Engineer: The target is the tRNA threonylcarbamoyladenosine biosynthesis protein TsaE, from Pseudomonadota.

Target sequence: MVHSPDVTAVFSLPDEAATQLLGETLAPLLQPGLVIFLEGDLGAGKTTLSRAMIRALGHRGSVKSPTYSLVEVYVISSLYLYHFDFYRFESPEEFFDAGFDEYFNDSAICLVEWPERAQGCLPPPDLRLRLHHAGLGRILEAVADTPQGQACLNALIPAMGADNSSDTPAPR

Starting nanobody, numbered sequentially along the chain: EVQLQASGGGLVQAGGSLRLSCAASRSDDEIVYWGWYRQAPGKQRELVASIMDDGSTYYPDSVKGRFAISRDNAENTVYLQMNSLKPEDTAVYYCNTVDENFRQFWGQGTQVTVSS

The two are predicted to dock like this:
Amino acid sequence: MVHSPDVTAVFSLPDEAATQLLGETLAPLLQPGLVIFLEGDLGAGKTTLSRAMIRALGHRGSVKSPTYSLVEVYVISSLYLYHFDFYRFESPEEFFDAGFDEYFNDSAICLVEWPERAQGCLPPPDLRLRLHHAGLGRILEAVADTPQGQACLNALIPAMGADNSSDTPAPR
Amino acid sequence: EVQLQASGGGLVQAGGSLRLSCAASRSDDEIVYWGWYRQAPGKQRELVASIMDDGSTYYPDSVKGRFAISRDNAENTVYLQMNSLKPEDTAVYYCNTVDENFRQFWGQGTQVTVSS
Repeated sequence: MVHSPDVTAVFSLPDEAATQLLGETLAPLLQPGLVIFLEGDLGAGKTTLSRAMIRALGHRGSVKSPTYSLVEVYVISSLYLYHFDFYRFESPEEFFDAGFDEYFNDSAICLVEWPERAQGCLPPPDLRLRLHHAGLGRILEAVADTPQGQACLNALIPAMGADNSSDTPAPR
Repeated sequence: EVQLQASGGGLVQAGGSLRLSCAASRSDDEIVYWGWYRQAPGKQRELVASIMDDGSTYYPDSVKGRFAISRDNAENTVYLQMNSLKPEDTAVYYCNTVDENFRQFWGQGTQVTVSS
């Protein structure tokens, strides 16, 4: 088996509309079975990004924060999407007692906010999206850890290339 | 407007260490993100370390514990300390920045070759 290096990209997100656009652009590239970690401090845009993806996949109702339940479930046609927020997560026992390990399966997409709070309980991600505050905007560092995550990120990079990622040519 | 000069590459034996540096030219806009990337021939470019203006850092698992990124704000320079080098670390290493106006800049690469 050939081990590939991680695929990475940095996206400049000057405002909330740019964060929403990235989520809308990424959503159609997702496949069932993907695990996506959303990392960053409070207010960094994780929920804005999650909401944009959920709506772009076809969800028409409100997108509620999973603050109390740790998870919100969306069924969009035949696709299951689980939106986790582990900010208030207290113990590994809570994870397994709730059966959250079963939510990570080949038929579902998992969007996981605050994955570091559930370290040790979660499967490895296919894609990590790390959001950082930068003045009024954000910088998003994307790392694809698996071939499935790499396929998503490789498609996302050119799709975003006209907007805010091309001030200087990348190395040859 | 930012020009980046990466240096410090070279040939090193497996298990050795190198320190890369990347100096950014003076600009009116402050840099809020520094990244080190590497690319071996025929391979995709990959991130090996990054640091934000708030000091937060990131390392992929392939280099975590072996590589360390740091900044010298006075010299407008970022460093990559590479320890316990392996042949698979052989690549051209590039630095990358994003400024406060969200413009992205890339430096010319510096070759790192790790022999067994």

Analyst: All structures and effects here come from comparing computed predictions of the interface, not from measurements.

Engineer: What does V98A in the binder's CDR3 do?

Analyst: V98 rests against the target's I139. With alanine, predicted binding is weaker, so the starting design remains our template, the best so far. No reliable binding arrangement emerges, possibly because alanine is too short to maintain that hydrophobic contact.

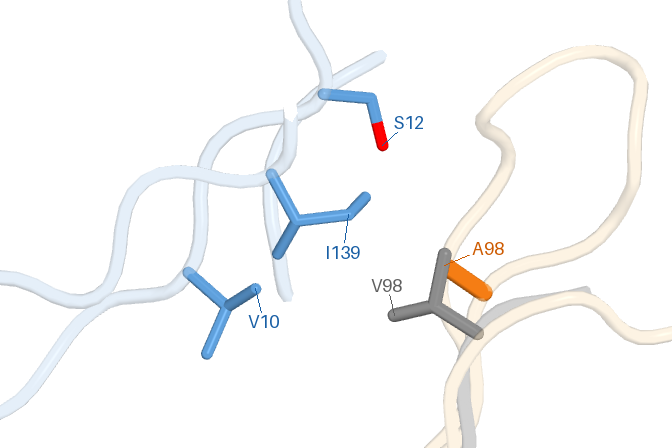
V98A is shown with the old side chain in gray, the new one in orange and target residues V10, S12 and I139 in blue. Each close-up shows one of several predicted models, with close polar atoms joined by dashes; a bond that most other predictions lack is treated as absent in the text.

Engineer: What about V32F in CDR1?

Analyst: V32 only grazes target A134 and I139. The substitution brings a predicted gain, and this candidate becomes the template. F32 lies against target A134 and G135, suggesting that the ring reaches a loop whose small residues leave room for close packing.

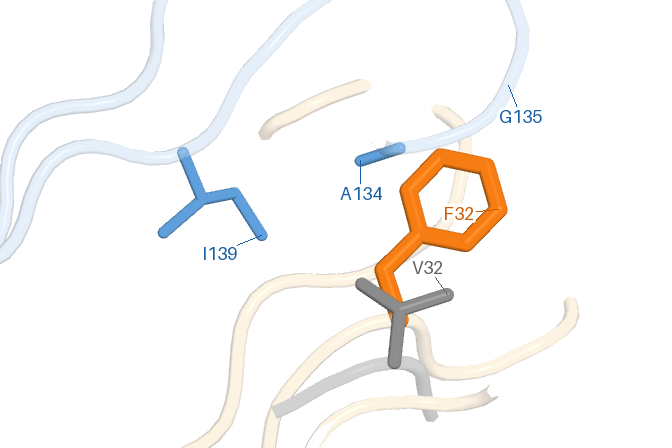
V32F appears beside target A134, G135 and I139.

Engineer: How do S50R and V98L fare together?

Analyst: S50, in CDR2, hydrogen-bonds to target E141, while V98 contacts target I139. Predicted affinity decreases sharply, and the template stays. The candidate cannot be placed with confidence. Arginine could complement glutamate's charge, but either larger side chain may crowd the interface.

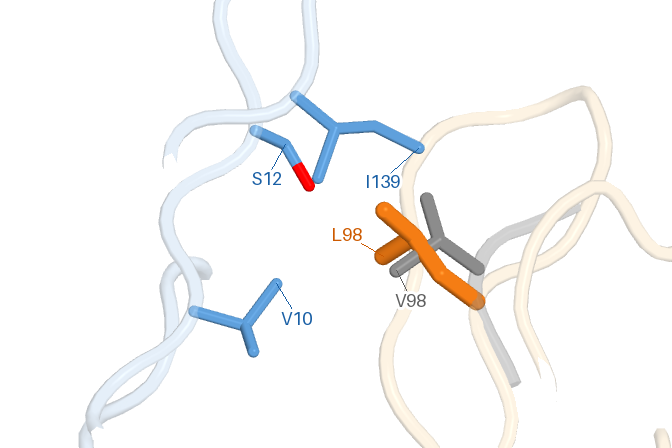
V98L is shown with target V10, S12 and I139.

Engineer: And S50W alone?

Analyst: This replaces the same serine that bonds to target E141. The predicted loss is large, so S50 is kept. No dependable complex is modelled. Tryptophan probably cannot fit where a small hydroxyl group meets the carboxylate.

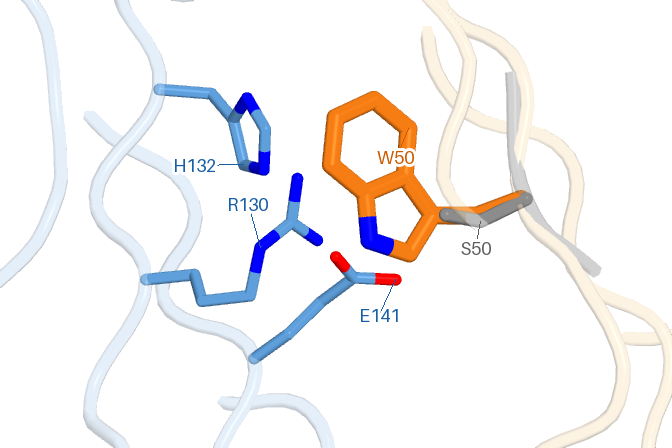
S50W is laid onto the template's pose near target R130, H132 and E141.

Engineer: What happens with T57N and Y58F in CDR2?

Analyst: T57 brushes target R130, while Y58 leans on that arginine and hydrogen-bonds to target R128. Predicted binding is essentially unchanged, and neither substitution is adopted. N57 still skims R130, and F58 contacts target R128, R130 and V143. The tyrosine's hydrogen bond seems dispensable, or the added packing offsets its loss.

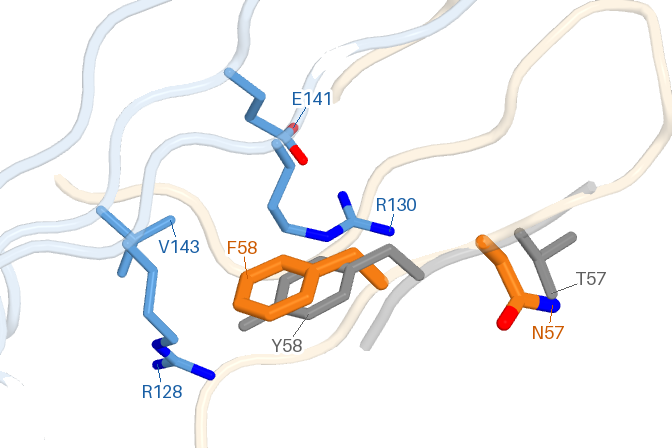
Y58F and T57N appear with target R128, R130, E141 and V143.

Engineer: Suppose the candidate carries M52F and Y58N.

Analyst: M52, also in CDR2, sits against target H132 and I139, and Y58 engages target R128 and R130. This candidate is predicted to bind more tightly and becomes the template. F52 keeps methionine's partners and adds target E141, N58 hydrogen-bonds to E141, and binder S56 gains a hydrogen bond to target H132. Fuller packing and new polar contacts may both help, though neither substitution can be credited alone.

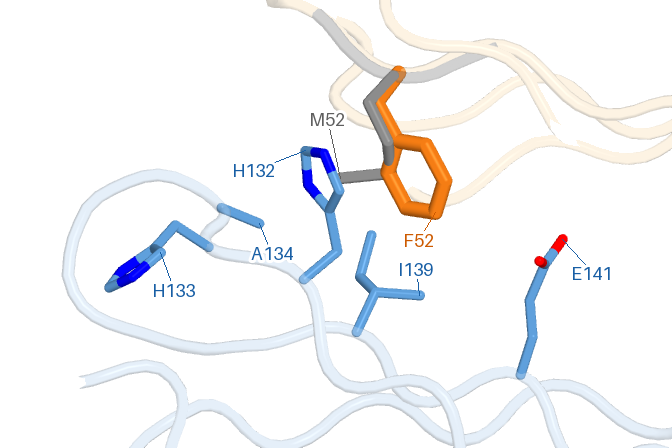
M52F is shown among target H132, H133, A134, I139 and E141.

Engineer: What follows from Y33K with F52L?

Analyst: Y33, in CDR1, lies against target V10, I139 and E141 and hydrogen-bonds to that glutamate. F52 covers target H132, I139 and E141. Predicted binding is much weaker, leaving the template as it is. The binder finds no convincing placement. Removing both rings probably costs more packing than lysine's charge could repay.

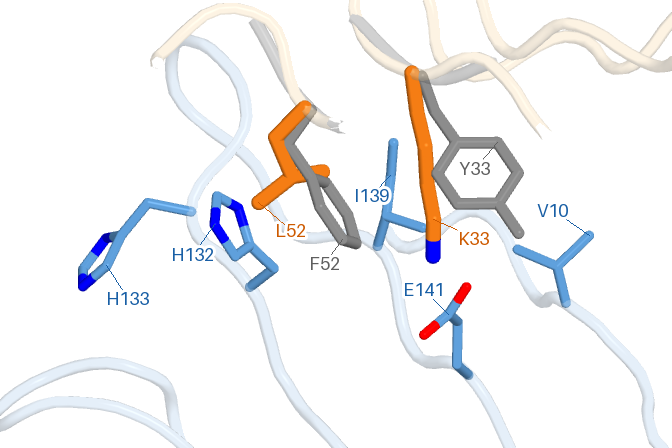
Y33K and F52L are overlaid on the template's pose beside target V10, H132, I139 and E141.

Engineer: How about F32D with F105L?

Analyst: F32 contacts target A134 and G135, whereas F105, in CDR3, has no consistent partner. The pair gives a large predicted loss and is dropped. Its binding geometry is uncertain. Aspartate may suit that uncharged patch poorly, but an effect of L105 on the binder's own shape is also possible.

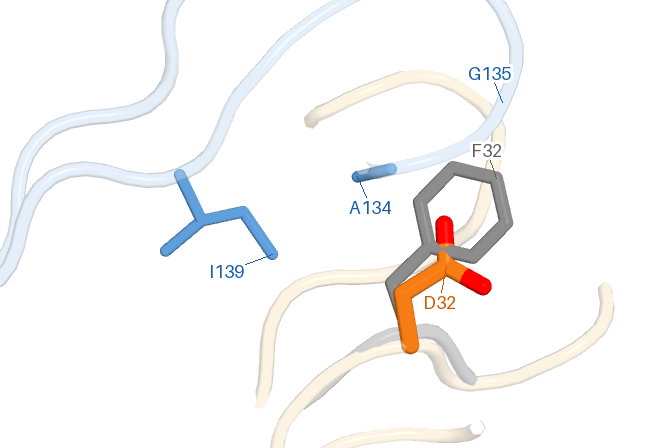
F32D appears near target A134, G135 and I139.

Engineer: What do N96V and F102N do in CDR3?

Analyst: N96 has only glancing contact with target V10. F102 forms a backbone hydrogen bond to target S12 and nestles among S12, L13, P14, A134 and G137. Predicted affinity decreases greatly, so the template holds. No trustworthy arrangement results. Trading that well-surrounded ring for a small polar group is the likelier cause, although N96V may contribute.

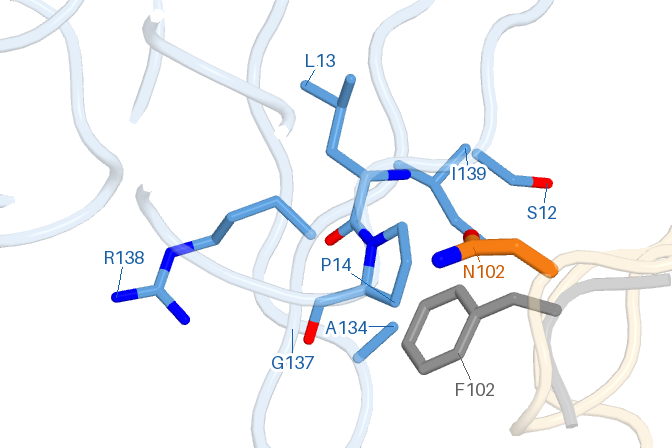
F102N is laid onto the template's pose among target S12, L13, P14, A134 and G137.

Engineer: And F52W combined with Q104Y?

Analyst: F52 meets target H132, I139 and E141, and Q104, in CDR3, hydrogen-bonds to the backbone of target V10. The candidate is predicted to bind far more weakly and is set aside. Its contacts cannot be assigned reliably. Tryptophan may be too bulky, or tyrosine may fail to replace glutamine's bond to the strand.

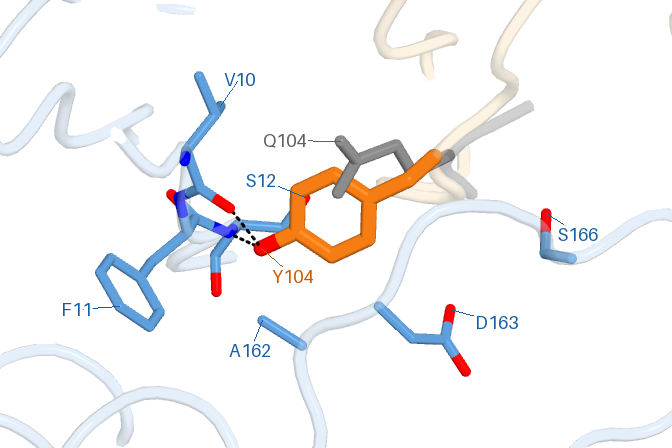
Q104Y is shown with target residues including V10, F11 and S12.

Engineer: What does F52L do by itself?

Analyst: It removes the ring that spans target H132, I139 and E141. There is a predicted loss, and F52 stays. Leucine retains only H132, and binder S56 loses its hydrogen bond to that histidine. Phenylalanine's broad, flat face apparently fills this site better and may steady the neighbouring bond.

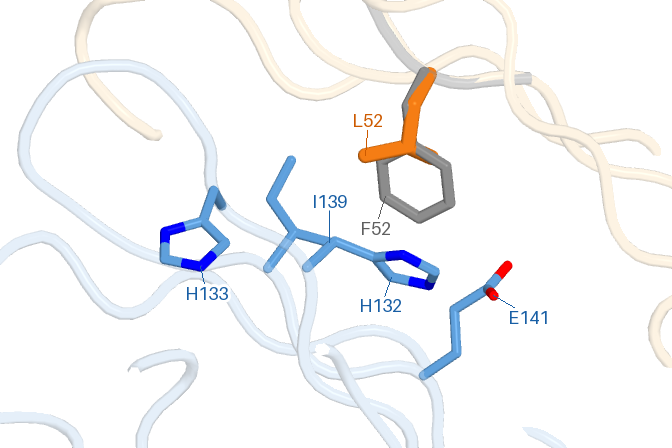
F52L appears beside target H132, H133, I139 and E141.

Engineer: How does V98H turn out?

Analyst: This again replaces the valine touching target I139. Predicted binding is far weaker, so the template keeps V98. No clear docking emerges. Since alanine also loses ground, the site seems to need a compact hydrophobic group, with histidine too large or too polar.

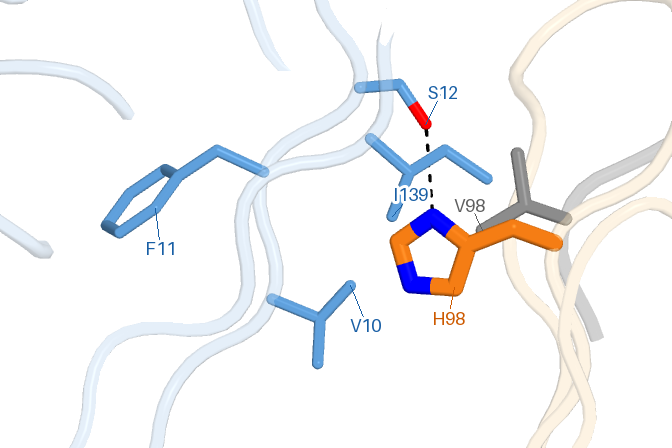
V98H is shown near target V10, F11, S12 and I139.

Engineer: What about D99L and E100S in CDR3?

Analyst: Neither original residue has a lasting contact with the target. Predicted affinity increases, and both substitutions enter the template. L99 and S100 also lack steady partners, while binder E1 now lies near the similarly charged target D167. These contacts do not explain the gain. Removing two negative charges might alter the loop's shape or ease longer-range repulsion.

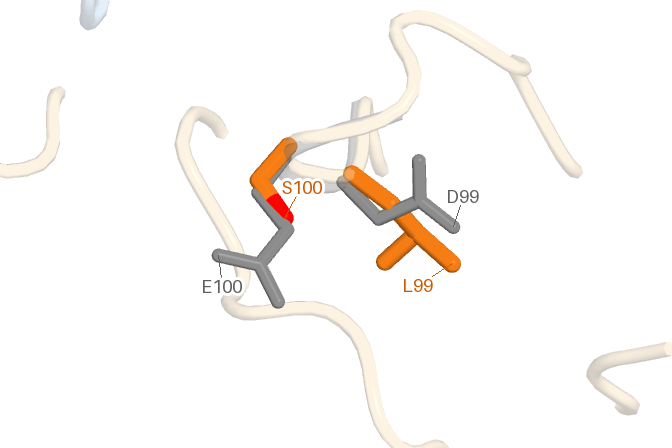
D99L and E100S are shown with no target residue close enough to draw.

Engineer: What comes of Y33F with S50R?

Analyst: Y33 and S50 both hydrogen-bond to target E141, and the tyrosine also presses against target V10, I139 and E141. The result is a large predicted loss, with no change of template. The binder's position is unresolved. Losing both hydroxyl groups could be responsible, as could arginine's bulk.

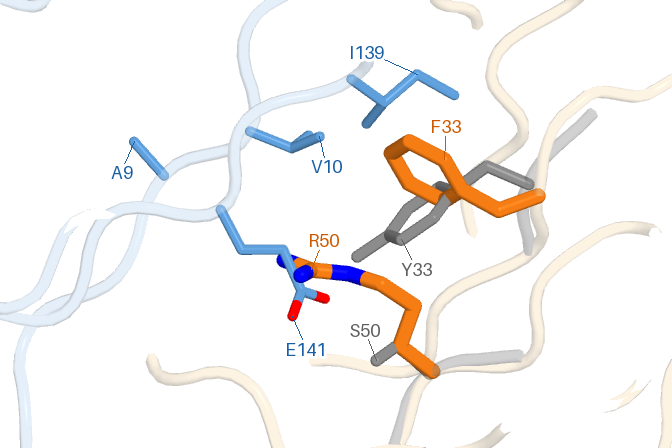
Y33F and S50R are overlaid on the template's pose near target A9, V10, I139 and E141.

Engineer: And D53E together with F102L?

Analyst: D53, in CDR2, just reaches target H133, while F102 sits among target S12, L13, P14, A134 and G137. This candidate is predicted to bind much more weakly and is not kept. E53 has no stable contact. L102 preserves the backbone bond to S12 but packs against P14 alone. That points to the ring's broad contact as important, though the pairing leaves it unproven.

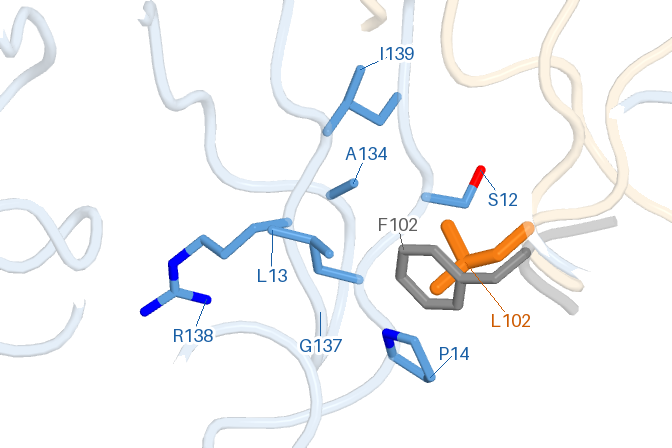
F102L appears among target S12, L13, P14, A134 and G137.

Engineer: What happens with N58D and F105N?

Analyst: In the current template, N58 touches target R130 and hydrogen-bonds to target E141, and F105 now rests on target D167. Predicted affinity decreases, so the template stands. D58 forms a salt bridge with R130 but brings its negative charge close to E141. N105 has no persistent partner, and binder E1 is no longer near D167. Repulsion from E141, lost packing at binder position 105, or both may outweigh the salt bridge.

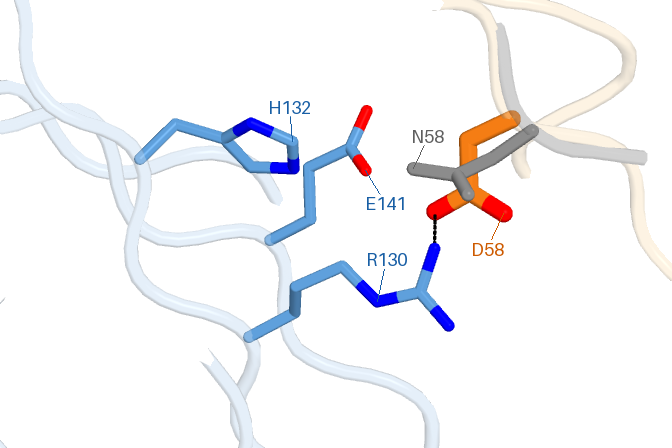
N58D is shown with target R130, H132 and E141.

Engineer: Which design is best overall?

Analyst: It is the template carrying V32F, M52F, Y58N, D99L and E100S: EVQLQASGGGLVQAGGSLRLSCAASRSDDEIFYWGWYRQAPGKQRELVASIFDDGSTNYPDSVKGRFAISRDNAENTVYLQMNSLKPEDTAVYYCNTVLSNFRQFWGQGTQVTVSS

Its predicted binding is much stronger than the starting design's, with moderate confidence in the modelled interface.

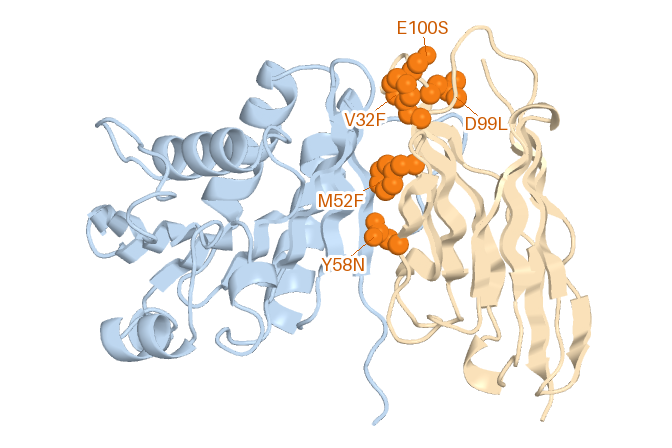
The whole final complex is shown with the target in pale blue, the binder in pale orange and the side chains that differ from the start as orange spheres.

Engineer: What does this target want from a binder?

Analyst: The predictions favor closely fitted packing around target I139, supplied by binder Y33, F52 and the compact V98. They also favor phenylalanine at binder position 32, against target A134 and G135, and at 102, between that loop and the target's stretch from S12 to P14.

Around target E141, they favor neutral hydrogen-bond donors: binder Y33, the small S50 and N58. Binder L47 and Q104 add hydrogen bonds to target T8 and V10, while binder R103 and F105 meet target D167 through a salt bridge and packing, respectively. Uncharged residues at binder positions 99 and 100 are favored as a pair, for unclear reasons.

Single substitutions in the binder argue against alanine or histidine at 98, tryptophan at 50 and leucine at 52. With less certainty, because the substitutions come in pairs, the predictions also discourage replacing Y33, F102 or Q104, placing arginine at 50, or adding a negative charge at 32 or 58.